Client: The target is the putative nucleic acid-binding protein with a PIN domain from Thermococcus.

Target sequence: MIVIDASVLAKYVLIEPGWEEVEKLLMGDAVSLDYALAEVSNALWKHHVLYGEISREEFERRSKVIDFLPNVILLEDGTNYLTEAGKIAVEHRIPIYDALYIAQALKYGKLATADEKQGKIAEKLGVEVVYL

Starting minibinder sequence: SDAIVIRVPGFIIALFKDTSGGSSYQKVVVHQVAEDPSDEYFDAVLQLAAELLEAFKKGDAKVYEVLRKTGIWILEVEEIATLEEFEKKYR

The predicted pose of the binder on its target:
Amino acid sequence: MIVIDASVLAKYVLIEPGWEEVEKLLMGDAVSLDYALAEVSNALWKHHVLYGEISREEFERRSKVIDFLPNVILLEDGTNYLTEAGKIAVEHRIPIYDALYIAQALKYGKLATADEKQGKIAEKLGVEVVYL
Amino acid sequence: SDAIVIRVPGFIIALFKDTSGGSSYQKVVVHQVAEDPSDEYFDAVLQLAAELLEAFKKGDAKVYEVLRKTGIWILEVEEIATLEEFEKKYR
Repeated sequence: MIVIDASVLAKYVLIEPGWEEVEKLLMGDAVSLDYALAEVSNALWKHHVLYGEISREEFERRSKVIDFLPNVILLEDGTNYLTEAGKIAVEHRIPIYDALYIAQALKYGKLATADEKQGKIAEKLGVEVVYL
Repeated sequence: SDAIVIRVPGFIIALFKDTSGGSSYQKVVVHQVAEDPSDEYFDAVLQLAAELLEAFKKGDAKVYEVLRKTGIWILEVEEIATLEEFEKKYR
């Protein structure tokens, strides 16, 4: 079981470089958090509304991929990890949202992330990390 | 079957069982082969994949019932007996 954080899931949804490797992970035993849907939705919103990098049509198409994700990956209730994430976030001075995936990865032992800082913290805590 | 892989024009739909914490559940991944499908067709493929997933939870025969009723052209259906075989081929 490998935890896929929002940075990696966003690569898949936005078809960023490396998205094909993320799809291979999704073909395996992968898990994430329900919060990832909101985080990826916000990234998509930024690309349309703030950056003007994608059209309304592209935003709507990618939104359908986000809506489909519960069929693709197991999404756990992020509130189950809030206590442990809070401890990690304080100790390592990172946002709670980032710490939630590390807390989940402490349970499953493995994390996929596109964020080097996130990955280094997870490694310090004994988590095996796959960088994408 | 532990997995069923369905090929349609422009897409591959992989239905498979997954195990997490001793529980079994079913998942679907839709791999896009086509470079720029129409929005209408893309929507139809995602809807078919969701229907196939619900049918897969009920058994292989239900999957074939969905495939028989769909308006989407079915190019190939591959039944894969074990998750181990599926992972080896498609990992």

Consultant: Every structure and effect on binding discussed here is computed rather than measured.

Client: Can you tell me whether the binder substitution Leu46Val tends to improve or spoil binding?

Consultant: It is predicted to spoil it badly. Leu46, in the binder's first helix, rests against the target's Phe68. With valine, no reliable binding arrangement emerges, perhaps because the shorter side chain cannot reach the ring and suits a helix less well. The starting design remains the incumbent, our best so far.

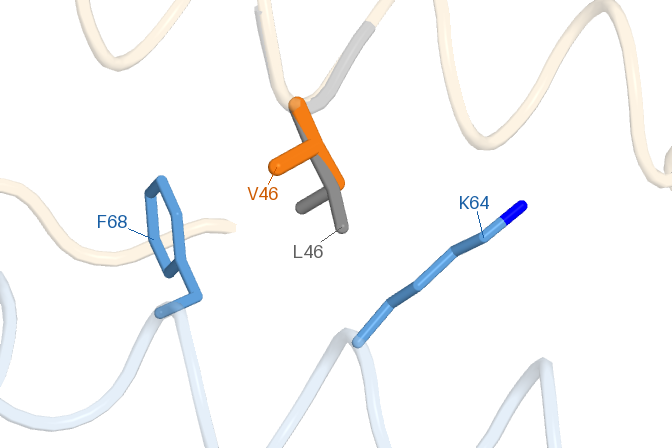
Leu46Val overlaid on the earlier design's pose, with the old side chain gray, the new one orange, and target Lys64 and Phe68 blue. Only one of the repeated predictions is pictured each time, with dashes for its possible hydrogen bonds; a bond that most other predictions lack is treated as absent in the text.

Client: Does the Ala14Phe variant outperform the incumbent at binding?

Consultant: Yes, by a wide predicted margin, and it becomes the incumbent. Position 14, on the binder's second strand, touches the target's Met27 either way, but a phenyl ring probably covers much more of that hydrophobic side chain than a methyl can. Elsewhere, binder Phe86 joins in against Met27, Ser20 meets target Asp29, and Lys27 gains a hydrogen bond to the backbone of target Leu26.

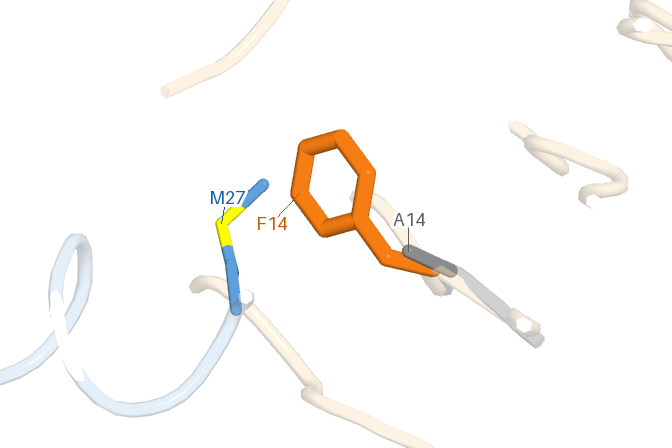
Ala14Phe beside target Met27.

Client: Could Phe16Ser + Lys27Glu give the binder a tighter hold?

Consultant: No, the modelled hold is far looser, and neither substitution is kept. Binder Phe16 lies against target Met27, while Lys27, on the third strand, hydrogen-bonds to the backbone of target Leu26 and Gly28. The variant has no dependable placement. Serine gives up hydrophobic surface and glutamate cannot donate those bonds, so either or both could be responsible.

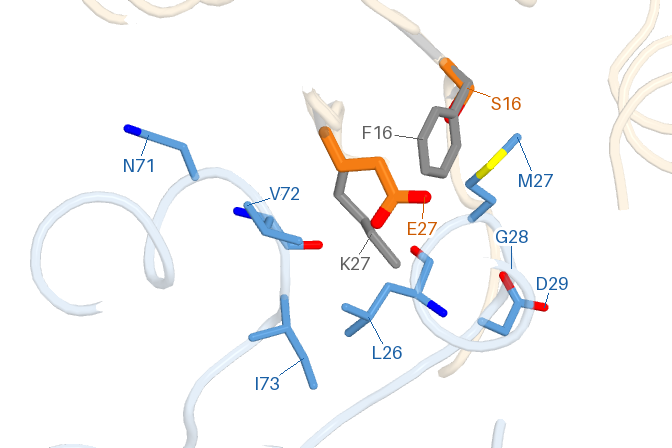
Phe16Ser + Lys27Glu overlaid on the earlier pose, near target Leu26, Met27, Gly28 and Asp29.

Client: With Val28Leu, would the binder hold on more firmly?

Consultant: No, much less firmly in the prediction, so valine stays. Val28, on the binder's third strand, nestles against target Phe68 and Asn71 and shares a backbone hydrogen bond with Asn71. Leucine leaves the docking uncertain. I infer that this spot needs valine's compact, strand-favoring shape as well as its hydrophobicity.

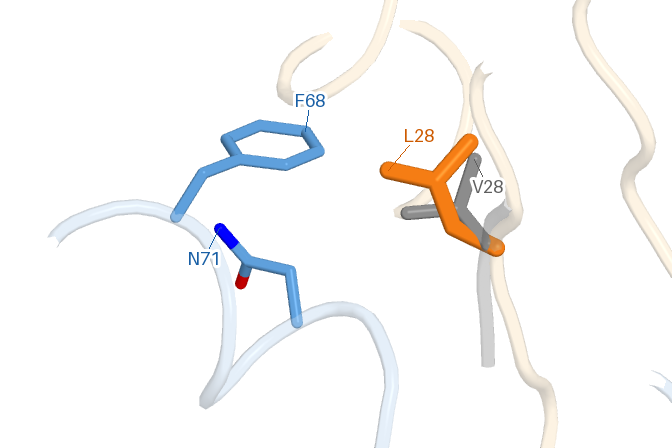
Val28Leu with target Phe68 and Asn71.

Client: Is the Pro37Ile variant worth pursuing for binding?

Consultant: Yes, it is predicted to bind better and becomes the incumbent. This binder loop residue hydrogen-bonds through its backbone to target Arg61 both before and after, so the contacts don't explain the gain. Removing proline's constraint may let the loop settle more comfortably.

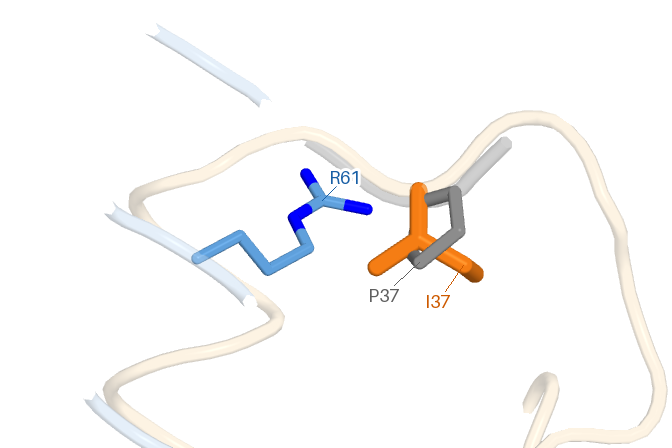
Pro37Ile near target Arg61.

Client: Does Val28Asn tend to improve or spoil binding?

Consultant: It spoils predicted binding severely and is dropped. Valine's fit against target Phe68 and Asn71 gives way to a complex with no clear arrangement. Asparagine is near valine in size but polar, whereas leucine is hydrophobic but larger, suggesting that both shape and chemistry matter here.

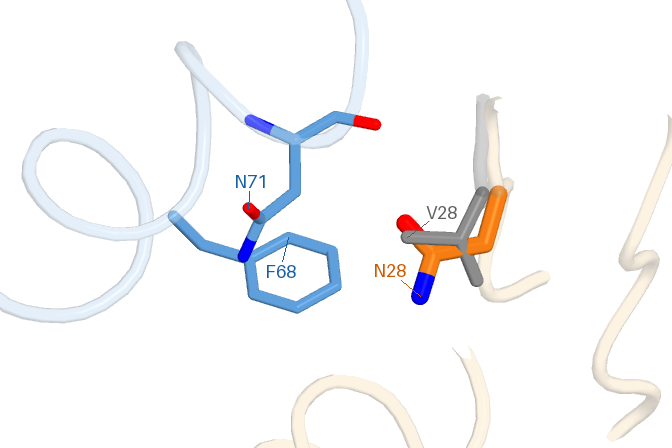
Val28Asn with target Phe68 and Asn71.

Client: Does Phe16Tyr outperform the incumbent?

Consultant: No, it is predicted to underperform heavily, so the incumbent stands. Tyrosine keeps the contact with target Met27 and adds a hydrogen bond to the backbone of target Leu26. However, binder Lys27 loses touch with target Val72, and binder Val29 with Leu26. Accommodating the hydroxyl seems to disturb the neighbors more than the new bond repays.

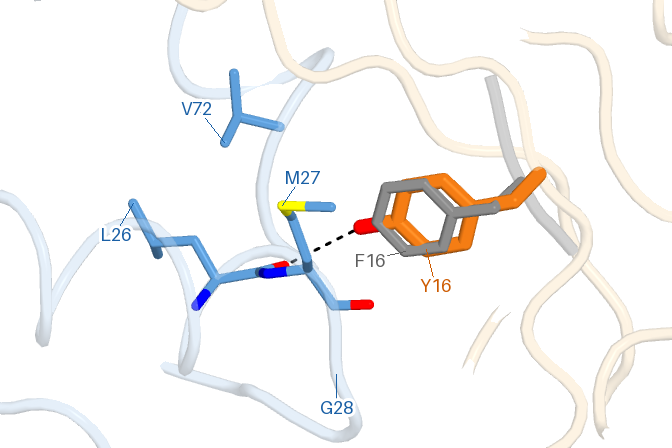
Phe16Tyr among target Leu26, Met27, Gly28 and Val72.

Client: Could His31Asn tighten the hold on the target?

Consultant: No, a much looser hold is expected, and histidine stays. His31, on the binder's third strand, leans on target Trp19 and Glu23 and hydrogen-bonds to the glutamate. With asparagine the binder cannot be placed with confidence. Asparagine can also donate hydrogen bonds, so the cause is unclear.

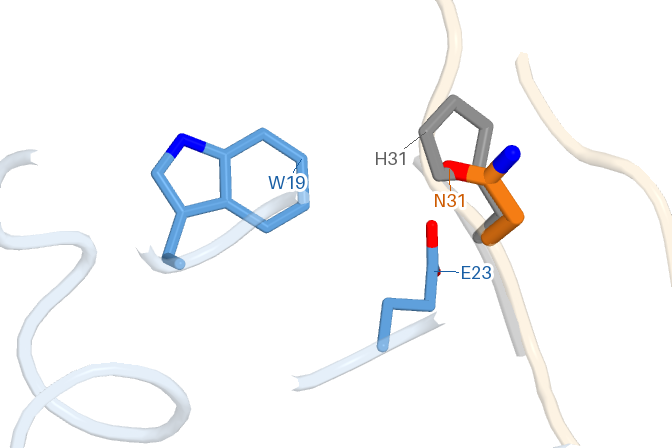
His31Asn beside target Trp19 and Glu23.

Client: Would the binder hold on more firmly with Leu53His?

Consultant: No, far less firmly as modelled, so leucine is retained. Leu53, in the binder's first helix, touches target Asn71. Histidine preserves that contact and adds a hydrogen bond to it, while binder His31 parts from target Trp19. The cost of partly burying a polar ring may outweigh the added bond.

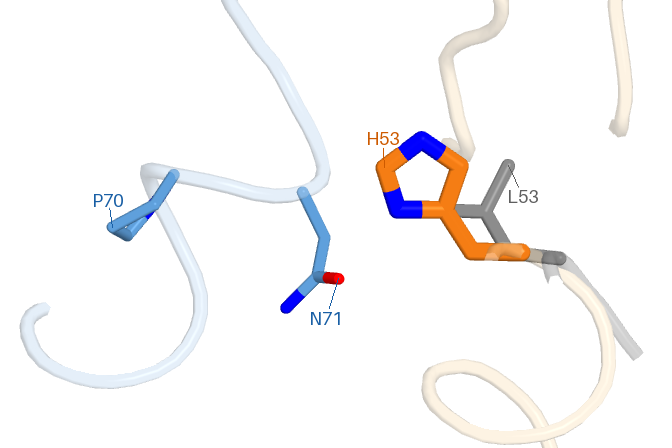
Leu53His next to target Pro70 and Asn71.

Client: Is Ile37Val + Leu83Tyr worth pursuing?

Consultant: Yes, its computed binding is better, and both substitutions enter the incumbent. Valine keeps the loop's backbone bond to target Arg61. In the binder's third helix, Leu83 has no consistent target contact, whereas tyrosine hydrogen-bonds to the backbone of target Met27. Binder Lys27 also trades its contact with target Val72 for a bond to the backbone of Ala30. Tyrosine looks the likelier contributor, but this variant cannot separate the two.

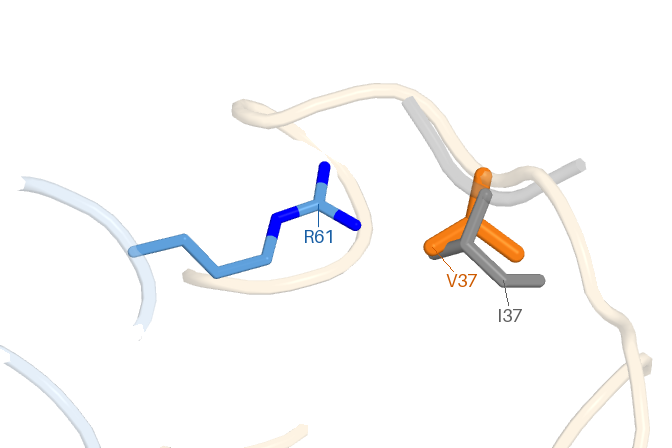
The Ile37Val substitution near target Arg61.

Client: Can you say whether Val29Phe improves or spoils binding?

Consultant: It is predicted to spoil it greatly and is set aside. Val29, on the binder's third strand, fits against target Glu23, Leu26 and Met27. Phenylalanine also reaches target Tyr12 and Val72, but binder Lys27 loses its bond to target Ala30, Ser38 its bond to target Arg61, and Phe42 its contact with target Val65. The bulky ring probably levers other parts of the interface apart.

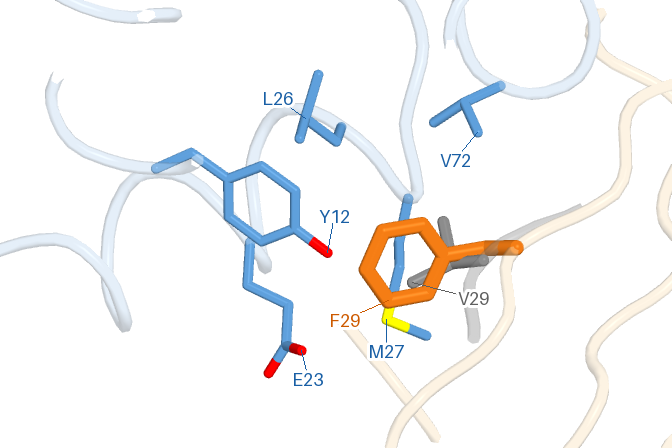
Val29Phe among target Tyr12, Glu23, Leu26, Met27 and Val72.

Client: Does Arg91Leu outperform the incumbent?

Consultant: No, they perform alike in the predictions, so arginine stays. At the binder's C-terminus, Arg91 hydrogen-bonds to the backbone of target Lys24 and touches Met27 and Gly28. Leucine simply lies against Lys24 and Met27. Either packing compensates for the lost bond, or this end contributes little.

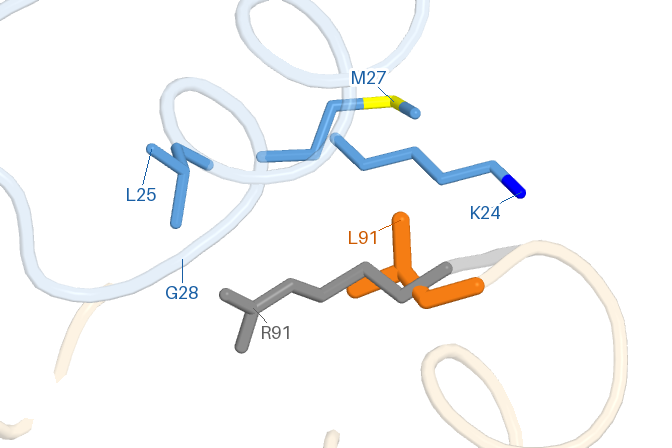
Arg91Leu with target Lys24, Leu25, Met27 and Gly28.

Client: Could Asp43Ile give a tighter hold?

Consultant: No, the predicted hold is looser, and aspartate remains. Asp43, in the binder's first helix, forms a salt bridge with target Lys64. Isoleucine still touches the lysine but cannot pair with its charge, which plausibly explains the decline. The bonds from binder Lys27 and Ser38 to target Ala30 and Arg61 also go, although Lys27 regains contact with target Val72.

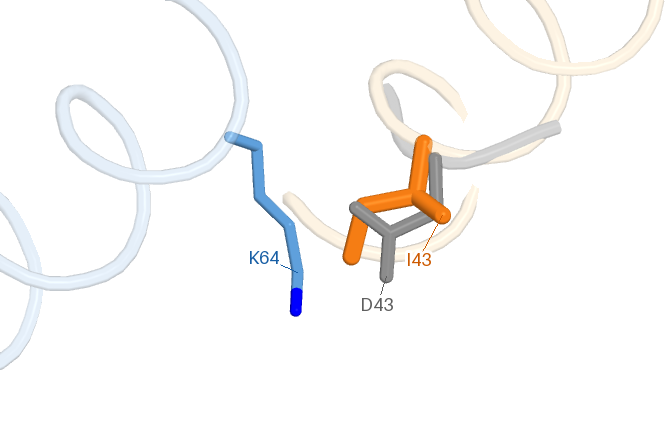
Asp43Ile beside target Lys64.

Client: With Phe16Leu, would the binder grip more firmly?

Consultant: Yes, more firmly by prediction, making this the incumbent. Leucine still meets target Met27. Binder Lys27 shifts its bond from target Ala30 back to Leu26 and recovers contact with Val72, while binder Arg91 leaves target Gly28. Given the tyrosine result, position 16 seems crowded, so a smaller side chain that is still hydrophobic may fit better.

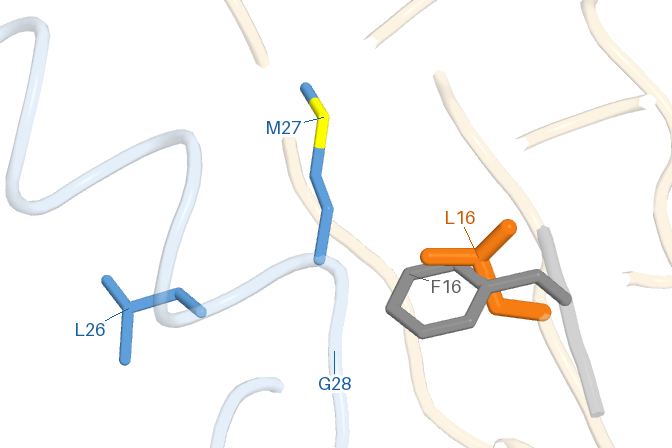
Phe16Leu near target Leu26, Met27 and Gly28.

Client: Is Val37Ile worth pursuing?

Consultant: Not for binding, which is predicted to be about the same, so valine stays. Both residues bond to target Arg61 through the backbone. Their equivalence here suggests that Leu83Tyr supplies the gain in the earlier paired variant.

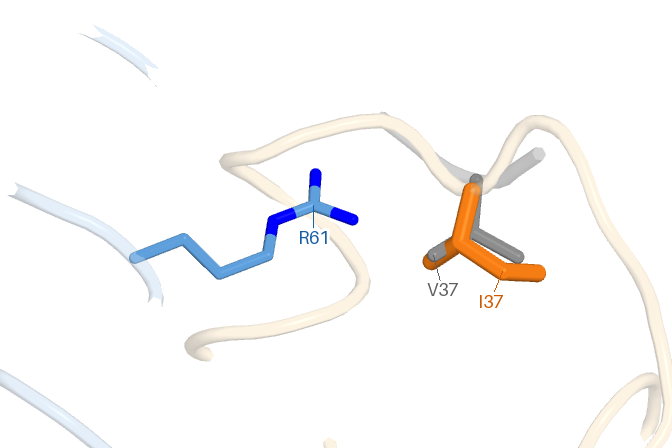
Val37Ile near target Arg61.

Client: Does Lys27Thr tend to improve or spoil binding?

Consultant: It spoils modelled binding drastically, and lysine is kept. Binder Lys27 donates hydrogen bonds to the backbone of target Leu26 and Gly28 and lies along Met27 and Val72. With threonine, no convincing complex appears. It probably lacks the reach and charged amine that suit those backbone oxygens, which also makes Lys27Glu a plausible liability in the earlier pair.

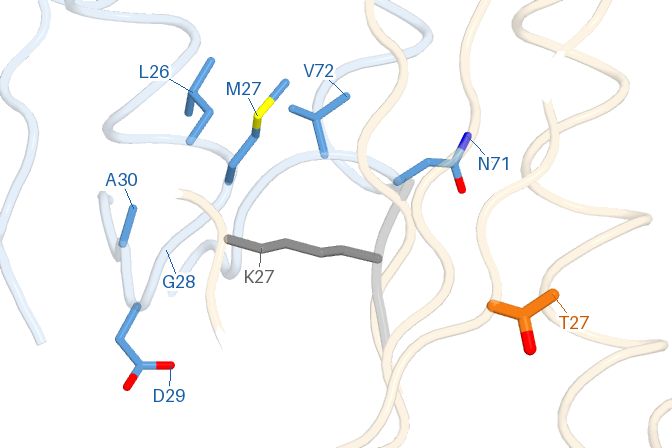
Lys27Thr overlaid on the earlier pose, near target Leu26, Met27, Gly28 and Val72.

Client: Does Asp18Ile outperform the incumbent?

Consultant: Yes, it is predicted to outperform it, and takes its place. Asp18, on the binder's second strand, makes no lasting contact in the incumbent, whereas isoleucine settles against target Gly28 and Asp29. Binder Tyr25 gains a hydrogen bond to Asp29, and Lys27 gains one to the backbone of target Val72. In the starting design Asp18 sits close to Asp29, so relief of charge repulsion may help alongside the packing.

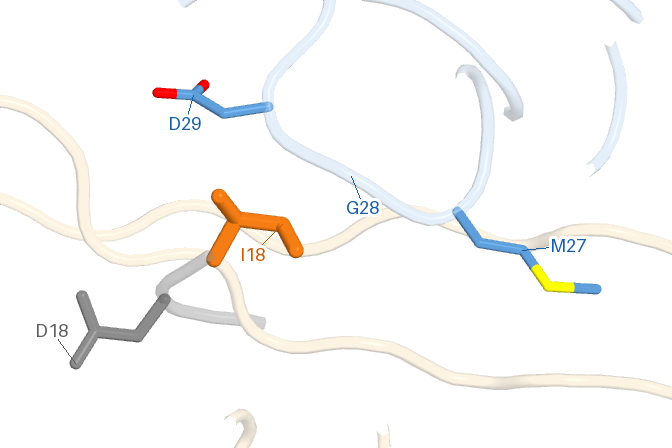
Asp18Ile beside target Met27, Gly28 and Asp29.

Client: Could His31Ser give the binder a tighter hold?

Consultant: No, the expected hold stays similar, so histidine remains. Serine keeps the hydrogen bond to target Glu23 but gives up packing against Glu23 and Trp19. The ring therefore seems dispensable. Asparagine's poor showing may reflect bonding geometry or a weaker liking for strands, though the contacts don't settle that.

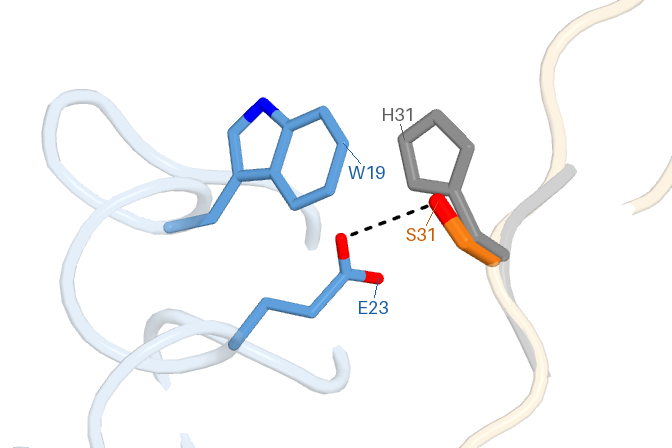
His31Ser beside target Trp19 and Glu23.

Client: Which design is best overall?

Consultant: The one carrying Ala14Phe + Phe16Leu + Asp18Ile + Pro37Val + Leu83Tyr. It is predicted to bind far better than the start, with a confidently modelled interface.

Final sequence: SDAIVIRVPGFIIFLLKITSGGSSYQKVVVHQVAEDVSDEYFDAVLQLAAELLEAFKKGDAKVYEVLRKTGIWILEVEEIATYEEFEKKYR

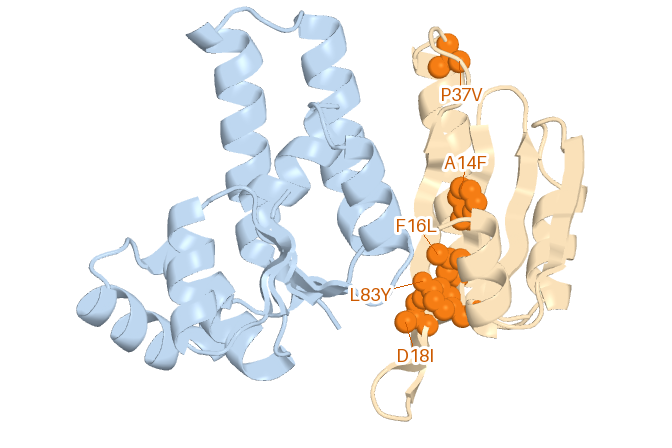
The whole final complex, with the target pale blue, the binder pale orange, and side chains that differ from the start as orange spheres.

Client: What does this target want from a binder?

Consultant: The predictions favor a well-fitted hydrophobic surround for target Met27: phenylalanine at binder position 14, leucine at 16 and valine at 29, supported by Phe86 and by Tyr83, which also bonds to the methionine's backbone. Next to this, they favor lysine at binder position 27 to reach the backbone of target Leu26, Gly28 and Val72, and isoleucine over aspartate at 18, facing target Asp29.

A second patch centers on target Phe68 and Asn71, where the preferred binder residues are a compact valine at 28 and leucines at 46 and 53. Binder Asp43 and Asp39 pair with target Lys64 and Arg61, though only Asp43 is tested by a variant. Binder position 37 accepts valine or isoleucine, and 31 accepts histidine or serine as a partner for target Glu23.

The predictions argue against extra bulk at binder positions 28 and 29, shorter side chains at 27 and 46, and losing the charge at 43. They also disfavor asparagine at 28 or 31, tyrosine at 16 and histidine at 53. Those last two each add a hydrogen bond yet weaken predicted binding, so judge any new contact together with what its neighbors lose.